Antibody variants against DNA polymerase subunit beta

The target, DNA polymerase subunit beta from Alphaproteobacteria (possibly a single domain): MALRDDLHSRREQLIAIAARHGATNLRLFGSVLRHEERPDSDVDLLIDMAEDRGFGDYLALVEELEDALSRRVDVVIERSLSPHFRPYIEAEAQPL

The starting antibody Fv, VH and VL: VH: QVQLVQSGAEVKKPGASVKVSCKASGYIFAYDFIHWVRQAPGQGLEWMGRIKLGSDYIKYAPRLQDRVTMTRDTSTSTVYMELSSLRSEDTAVYYCARDDLDSAGGLAYWGQGTTVTVSS VL: DVVMTQSPLSLPVTLGQPASISCKSSQSLQSKYVPTYLNWFQQRPGQSPRRLIYEASKRASGVPDRFSGSGSGTDFTLKISRVEAEDVGVYYCMQILQTPWTFGQGTRLEIK

A model of the two together, with the target as the first chain:
């Protein structure tokens, strides 16, 4: 089963994890979205983060997602996207 | 202003337990995380774990997870770190530290430290 | 665990001269889309640690601009452009890529 399909099948779990830390609107991008991942590829997720949540919740979110998926997860907050990557990531990102 | 005020110095025998408190004053943030970091005499810093004030989230350093317990009292904005089965190598200054709400760097504010001496 | 290695461990510096401290991680802290979570702390004699730098290169609030951080991947540097007497203390790098968070061994800066 492709990693993207596995992520989709588990989306309710991932959304629940995100909600505990004030994160919503989980979107996949990067190599896993494009079916170009290697066995050790990171999972790249784009999220909205509540403005009243800080760095502690961000780190806890990443930790719990990595525990759930047994692999590295890059969690990107949309309002914090660098201008360099923003147009490309926003154009490709898709809901889980 | 954010201040972290810790309980006073402790002297313990090997095998005992110690419980150190850390009270956050100024602002009460439900989403704040409090970390514990210790420093043995003349040595560097060791992260022990973190606890969130407004939930049951706790993460312990694996090396200490069998002996450390962190708890909180949200009504007083106080966290506690208890270390059991004390050994002489647990002699250290124990710090609590807090993250910034809106920065990507942990351990922005530090308590004054609590000296724990374990001696026979 | 990610091992953080500092050099030098002892750094005597003439007042007013620059100082440079190296920190190396046992695995890359680099990410394509997220900041490099590498912190620097200063501990003056008899005091609690104080955060100087976060995200490898950003100064914490209230930190003088003579302090700067740089680096990526596994190699990081803290620089003090002009050492002052108040800079005496021990400097630590710390990674927050994965738990347990780990510190370098510390670099003792002294005025010679």
């Amino acid at each position: 089963m492709a990693l993207r399909d596995d992520l989709h099948s588990r989306r309710e779990q991932l959304i629940a994890i995100a909600a505990r830390h004030g994160a919503t609107n989980l979107r996949l991008f990067g190599s896993v979205l494009r079916h170009e991942e290697r066995p050790d590829s990171d999972v790249d997720l784009l999220i909205d983060m509540a403005e009243d949540r800080g760095f502690g919740d961000y780190l806890a979110l990443v930790e719990e997602l990595e525990d759930a998926l047994s692999r590295r997860v890059d969690v990107v907050i949309e309002r914090s996207l660098s201008p360099h990557f923003r147009p490309y990531i926003e154009a490709e990102a898709q809901p889980l | 202003q954010v201040q972290l005020v810790q309980s006073g110095a402790e002297v313990k025998k090997p095998g005992a337990s110690v419980k150190v408190s850390c009270k956050a004053s100024g602002y009460i943030f439900a989403y704040d995380f409090i970390h514990w970091v210790r420093q043995a005499p003349g040595q560097g810093l060791e992260w022990m774990g973190r606890i969130k004030l407004g939930s049951d989230y706790i993460k312990y350093a694996p090396r200490l997870q069998d002996r450390v317990t962190m708890t909180r009292d949200t009504s007083t904005s106080t966290v506690y770190m208890e270390l059991s089965s004390l050994r002489s190598e647990d002699t250290a200054v124990y710090y609590c530290a807090r993250d910034d709400l809106d920065s990507a760097g942990g351990l922005a504010y530090w308590g004054q430290g609590t000296t724990v001496t374990v001696s026979s | 665990d990610v091992v953080m290695t500092q050099s030098p461990l002892s750094l005597p510096v003439t007042l007013g001269q620059p100082a440079s401290i190296s920190c190396k991680s046992s695995q890359s802290l680099q990410s394509k889309y997220v900041p490099t979570y590498l912190n620097w702390f200063q501990q003056r004699p008899g005091q609690s640690p104080r955060r100087l730098i976060y995200e490898a290169s950003k100064r914490a609030s209230g930190v003088p601009d003579r302090f700067s951080g740089s680096g990526s991947g596994t190699d990081f540097t803290l620089k003090i452009s002009r050492v002052e007497a108040e800079d005496v203390g021990v400097y630590y790098c710390m990674q927050i890529l994965q738990t347990p968070w780990t510190f370098g061994q510390g670099t003792r800066l002294e005025i010679k």

Numbering is sequential along each chain. Binder residues are marked VH or VL, and the rest belong to the target.

The site centres on a helix running from F55 to E66. At the start, VH A104, VL Y37, VL I96 and VL W101 cover its hydrophobic F55, Y58 and L59, while basic VH residues pair with D57 and E63. VH Y31 lies on the preceding loop, and CDR-L1 reaches the strand residues D44 and D74. All structures and outcomes here are computed, not measured. Each round is compared with the template, the best design so far.

Problem: Could VH Y57R give the binder a tighter hold on the target?

Solution: No, the predicted hold is far looser. The tyrosine, in CDR-H2, rests on A60 and hydrogen-bonds to E63, whereas the arginine variant cannot be placed reliably. Another positive charge may be unwelcome in a region already carrying VH R50, K52 and K59.

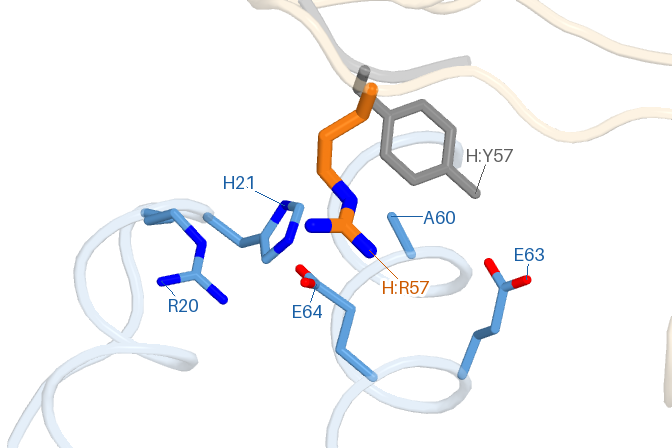
VH Y57R laid onto the template's pose, with the old side chain gray, the new one orange, and target R20, H21, A60, E63 and E64 blue. Dashes in these pictures mark polar contacts in a single prediction; the description keeps to bonds found in a majority of the models.

Problem: Does VL I96F make the binder stick better to the target?

Solution: No, it makes predicted binding worse. The isoleucine, in CDR-L3, sits against F55, and with phenylalanine the binding geometry becomes uncertain. Both are hydrophobic, so the trouble may be the size and rigidity of the ring.

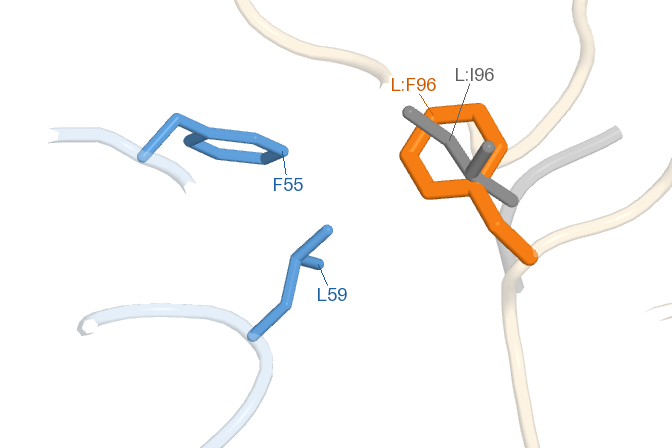
VL I96F with target F55 and L59.

Problem: Is the VH Y57V variant an improvement over the template?

Solution: No, it is predicted to be on par. Valine gives up the contact with A60 and the hydrogen bond to E63, and leans on H21 instead. This suggests that a small nonpolar side chain can stand in for the ring and its hydroxyl.

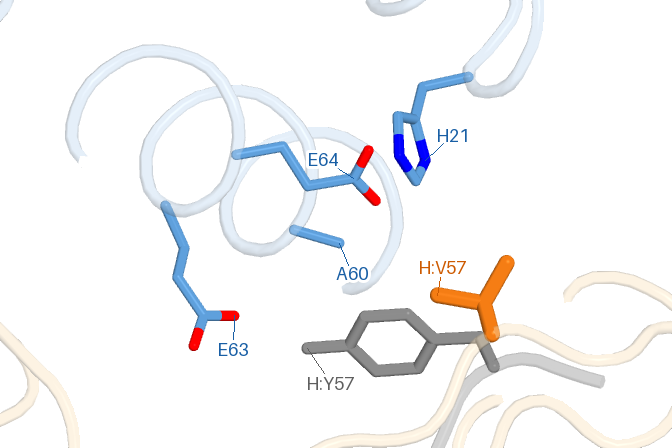
VH Y57V with target H21, A60, E63 and E64.

Problem: Evaluate VH G106M: better binder, worse binder, or equivalent?

Solution: Equivalent, as modelled. This CDR-H3 glycine only grazes F55, while methionine reaches both F55 and L59. VH R50 also meets A60 and VL Y37 meets L59, as VL Y33 leaves D44. The contacts do not explain why the added packing brings no gain.

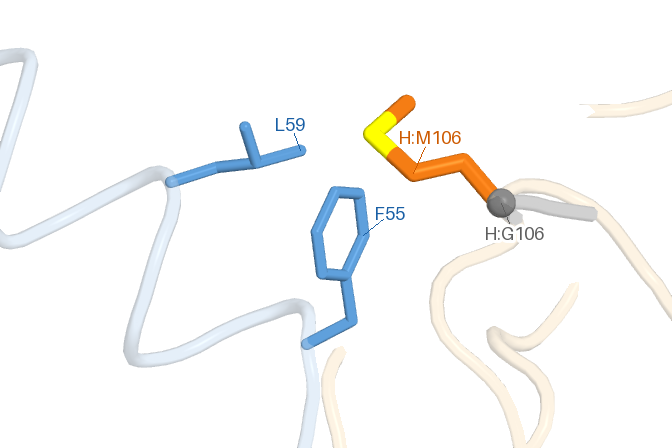
VH G106M with target F55 and L59.

Problem: Could VH Y57M tighten the binder's hold?

Solution: No, the predicted hold stays similar. Like valine, methionine exchanges the contacts with A60 and E63 for one with H21. The position seems to accept uncharged side chains of quite different shapes.

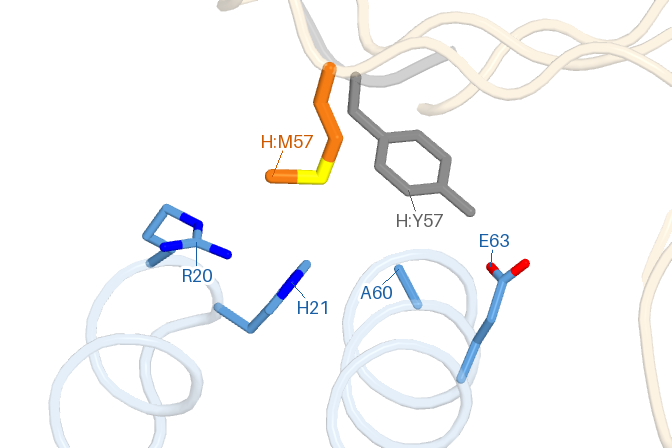
VH Y57M with target R20, H21, A60 and E63.

Problem: In your view, does VL Y37I make the binder stick better?

Solution: No, computed binding is worse. This CDR-L1 tyrosine lies against F55 and Y58, and isoleucine keeps only F55. VL V34 takes up Y58, but VL S31 loses its hydrogen bond to D74, and VL Y33 parts from D44 and F85. The substitution appears to unsettle the rest of the loop.

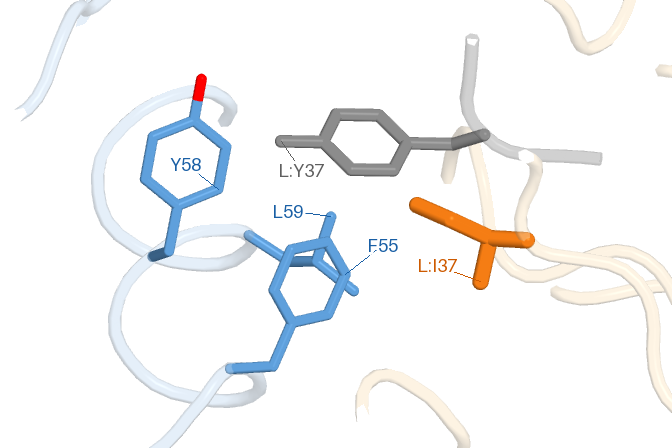
VL Y37I with target F55, Y58 and L59.

Problem: Is VL Y37L an improvement over the template?

Solution: No, its predicted binding is on par, and the starting design remains the template. Leucine also keeps F55 and drops Y58. VL Y33 again leaves D44, but the loop retains D74 and F85, and VH Y57 gains packing against E63. Leucine branches farther from the backbone than isoleucine, which may suit this loop better.

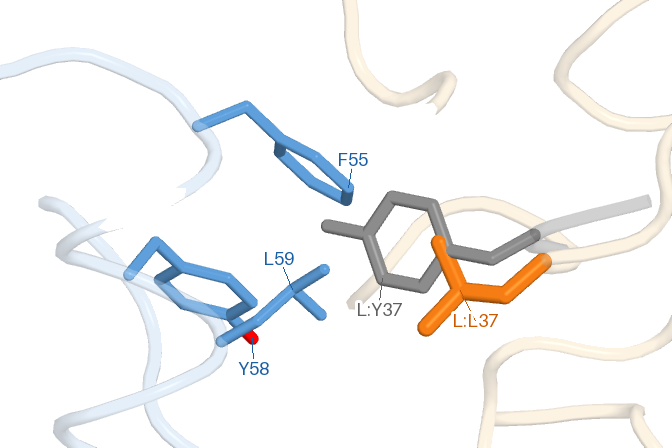
VL Y37L with target F55, Y58 and L59.

Problem: Evaluate VL Y33L: better, worse, or equivalent?

Solution: A worse binder, by prediction. This CDR-L1 tyrosine spreads across F29, D44, F85 and I89, while the leucine variant yields no dependable arrangement on the target. In this template, leucine may be a poor match for that broad, partly polar surface.

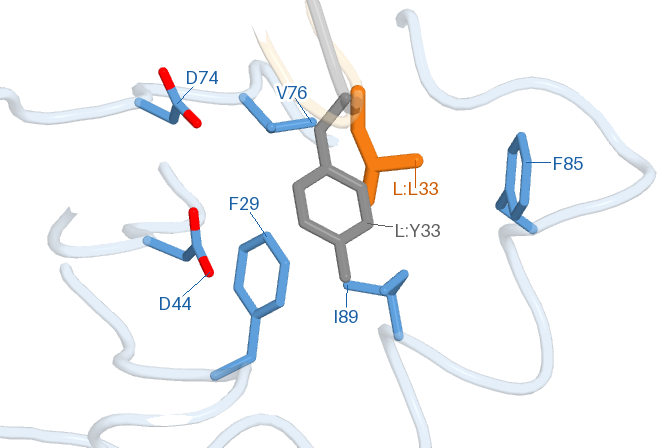
VL Y33L with target F29, D44, D74, V76, F85 and I89.

Problem: Could VH L101G together with VL S31R give a tighter hold?

Solution: Yes, the predicted hold is tighter, and both substitutions enter the template. In CDR-H3, VH L101 only brushes R53, G54 and F55, whereas glycine forms a backbone-to-backbone hydrogen bond with F55, perhaps because it can approach more closely. In CDR-L1, VL S31 hydrogen-bonds to D74. Arginine instead makes a salt bridge with E66 and a hydrogen bond to the V73 backbone, though it lies against the similarly charged R72.

Elsewhere, VL K32 pairs with D44 and touches D74, and VH Y57 meets H21. VH F33 loses A60, VL Y33 loses D44, and VL Y37 loses Y58. Neither substitution is tested alone, so the gain belongs to the pair.

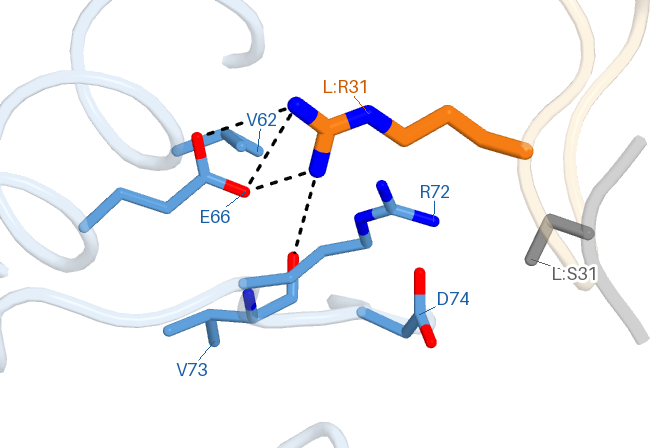
VL S31R with target V62, E66, R72, V73 and D74.

Problem: Does VL T99Y help the binder stick better?

Solution: No, predicted binding stays roughly where it was, and threonine is kept. This CDR-L3 residue hydrogen-bonds to E63, which tyrosine hardly contacts. VL K32 also loses D74 and VL Y37 loses L59. Possibly in compensation, VH R50 bonds to the G56 backbone, VL Y33 regains D44 and VL Y37 regains Y58.

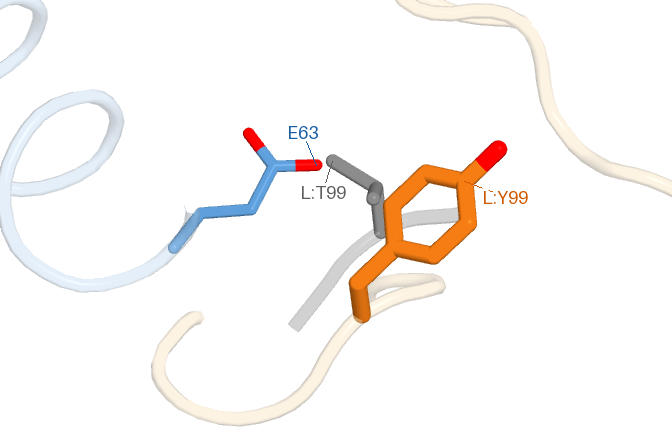
VL T99Y with target E63.

Problem: Is VL Y37L an improvement over the present template, which carries VH G101 and VL R31?

Solution: Yes, it is a predicted improvement, and it is carried forward. Tyrosine and leucine both contact F55 and L59 here, so the local contacts do not explain the gain. VL V34 picks up F55 and VL T99 adds a backbone hydrogen bond with E63, while VH Y57 and VH K59 let go of E63. The same substitution is neutral in round 7, so its value depends on the surrounding design.

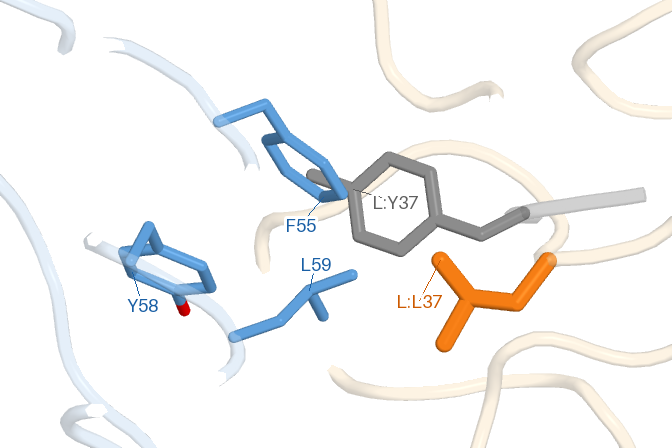
VL Y37L with target F55, Y58 and L59.

Problem: Evaluate VH A104Q: better binder, worse binder, or equivalent?

Solution: Equivalent in the prediction, so alanine stays. This CDR-H3 alanine rests on F55, which glutamine only skims. VH G101 loses its backbone bond with F55, and VL L37 loses L59. These losses carry no clear cost, a caution against crediting round 9 to that bond alone.

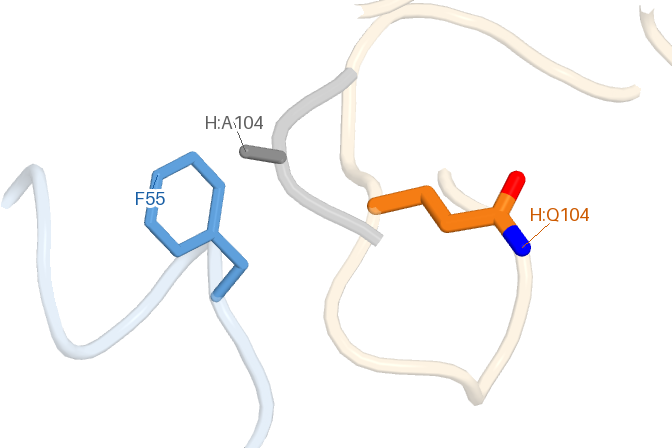
VH A104Q with target F55.

Problem: Could VH G101A with VL R31D give the binder a tighter hold?

Solution: No, the computed hold is far looser. Neither new residue keeps a stable contact, so the glycine's bond to F55 and the arginine's links to E66 and V73 disappear. VL K32, VL L37 and VL I96 also lose packing, although VH F33 gains A60 and VH K52 bonds to R20 and H21. Aspartate may be repelled by E66 and D74, and alanine may hinder the backbone's approach, but their effects cannot be separated.

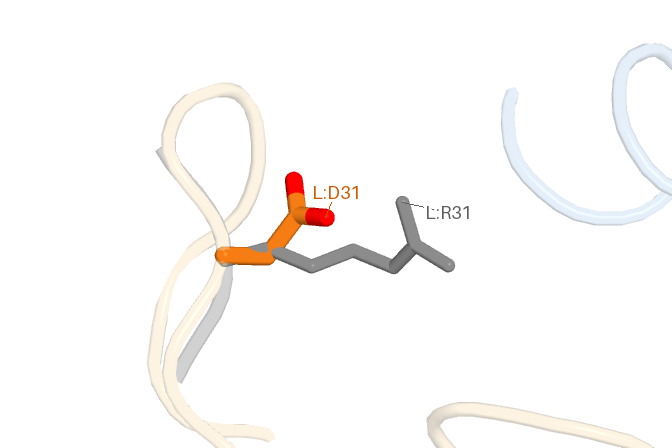
VL R31D, with the old binder laid onto the new pose and no target residue near enough to draw.

Problem: I would appreciate your view on VH Y31T with VH F33P: does the binder stick better?

Solution: No, predicted binding is far worse. In CDR-H1, the tyrosine covers D52 and R53, and the phenylalanine covers G56 and D57. Threonine keeps only R53, and proline has no lasting contact. VH D32 comes near the like-charged D57 and VL L37 loses L59, while VH K52 and VH Y57 gain hydrogen bonds. Lost aromatic packing and a backbone constrained by proline are both plausible causes.

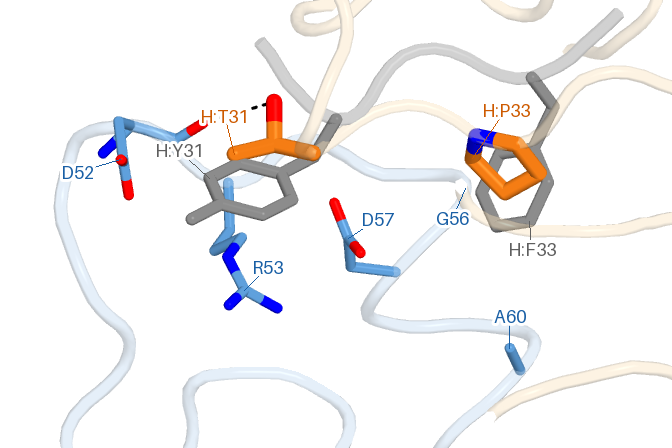
VH Y31T and VH F33P with target D52, R53, G56, D57 and A60.

Problem: Is the VL Y33T variant an improvement over the template?

Solution: No, it is modelled as on par, and tyrosine stays. The ring now lies on D74 and V76, and threonine retains V76. Leucine's poorer showing in round 8 involves a different template with different contacts. With VL R31 and VL K32 now gripping the target, the loop may depend less on the ring.

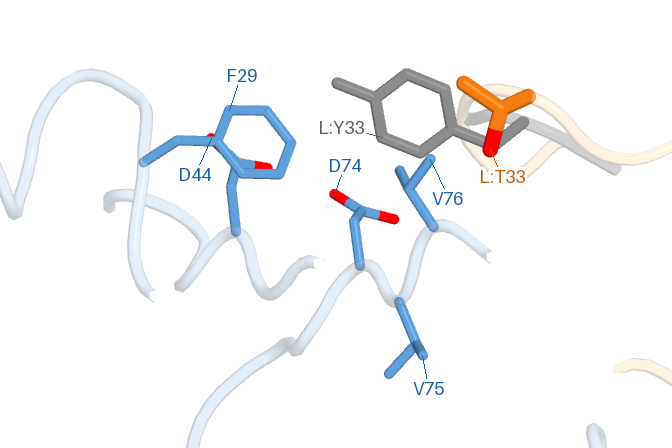
VL Y33T with target F29, D44, D74, V75 and V76.

Problem: Evaluate VH K52E: better, worse, or equivalent?

Solution: A better binder, as predicted, and it becomes the template. This CDR-H2 lysine forms a salt bridge with D57 but sits near the positive R53. Glutamate reverses the arrangement, pairing with R53 and sitting near the negative D57. No other contact changes, so R53 may be the better-placed partner, or an acid may fit better among the region's basic residues.

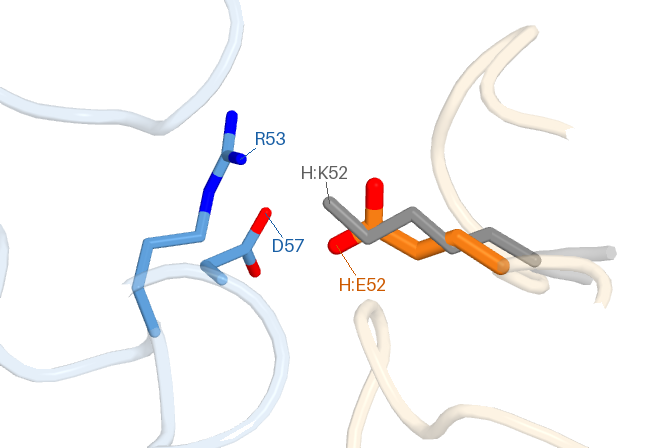
VH K52E with target R53 and D57.

Problem: Could VH Y57L with VL R31Q tighten the hold?

Solution: No, the predicted hold is far looser, and the template stands. There, VH Y57 contacts H21 and A60, and VL R31 engages E66 and the V73 backbone. The variant has no trustworthy placement to compare. The earlier tolerance of valine and methionine at VH 57 hints that losing the arginine matters, but neither substitution is isolated.

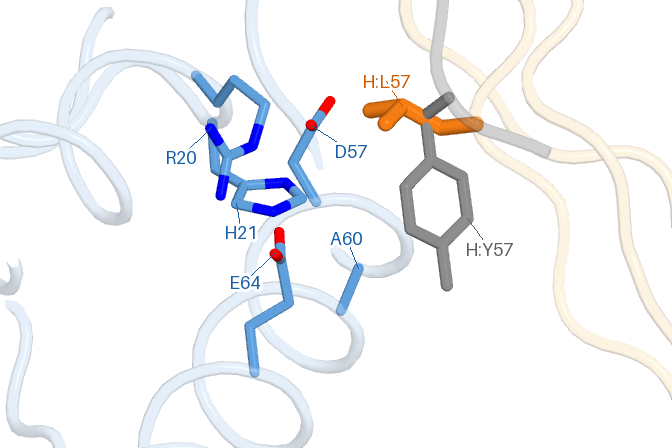
VH Y57L with target R20, H21, D57, A60 and E64.

The best design overall is the template from round 16: VH: QVQLVQSGAEVKKPGASVKVSCKASGYIFAYDFIHWVRQAPGQGLEWMGRIELGSDYIKYAPRLQDRVTMTRDTSTSTVYMELSSLRSEDTAVYYCARDDGDSAGGLAYWGQGTTVTVSS VL: DVVMTQSPLSLPVTLGQPASISCKSSQSLQRKYVPTLLNWFQQRPGQSPRRLIYEASKRASGVPDRFSGSGSGTDFTLKISRVEAEDVGVYYCMQILQTPWTFGQGTRLEIK

It carries VH K52E, VH L101G, VL S31R and VL Y37L. Its predicted binding is far better than that of the start, and its interface is modelled with confidence.

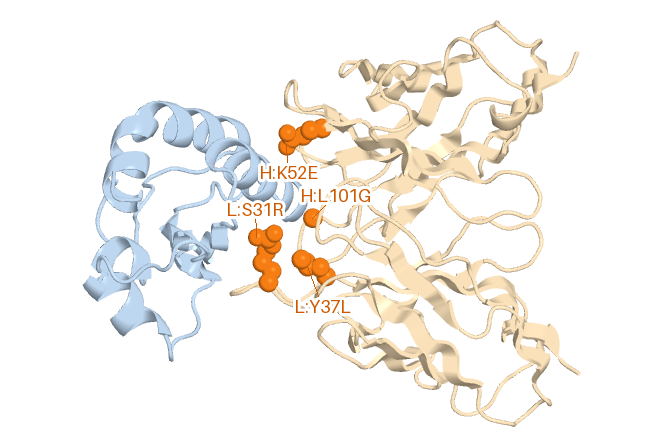
The whole final complex, with the target pale blue, the binder pale orange, and the side chains that differ from the start as orange spheres.

What does this target want from a binder? At the centre, the predictions favor nonpolar cover for F55, Y58 and L59, supplied by VL V34, VL L37, VL I96 and VH A104. They also favor keeping the aromatic pair VH Y31 and VH F33 over the stretch from D52 to D57. VH 57 can be tyrosine or, at least in the starting design, valine or methionine.

Around that centre, they favor complementary charges: glutamate at VH 52 facing R53, and arginine at VL 31 facing E66, the latter in combination with glycine at VH 101 against the F55 backbone. VH R50 and VL T99 engage E63, VH D56 pairs with R20, and VL K32 pairs with D44 and D74.

The predictions argue against arginine at VH 57, phenylalanine at VL 96, isoleucine at VL 37 and leucine at VL 33, each tried in the starting design. They also disfavor VH Y31T with VH F33P, and both paired substitutions that remove VL R31. Larger side chains at VH 104, VH 106 and VL 99 bring no predicted gain.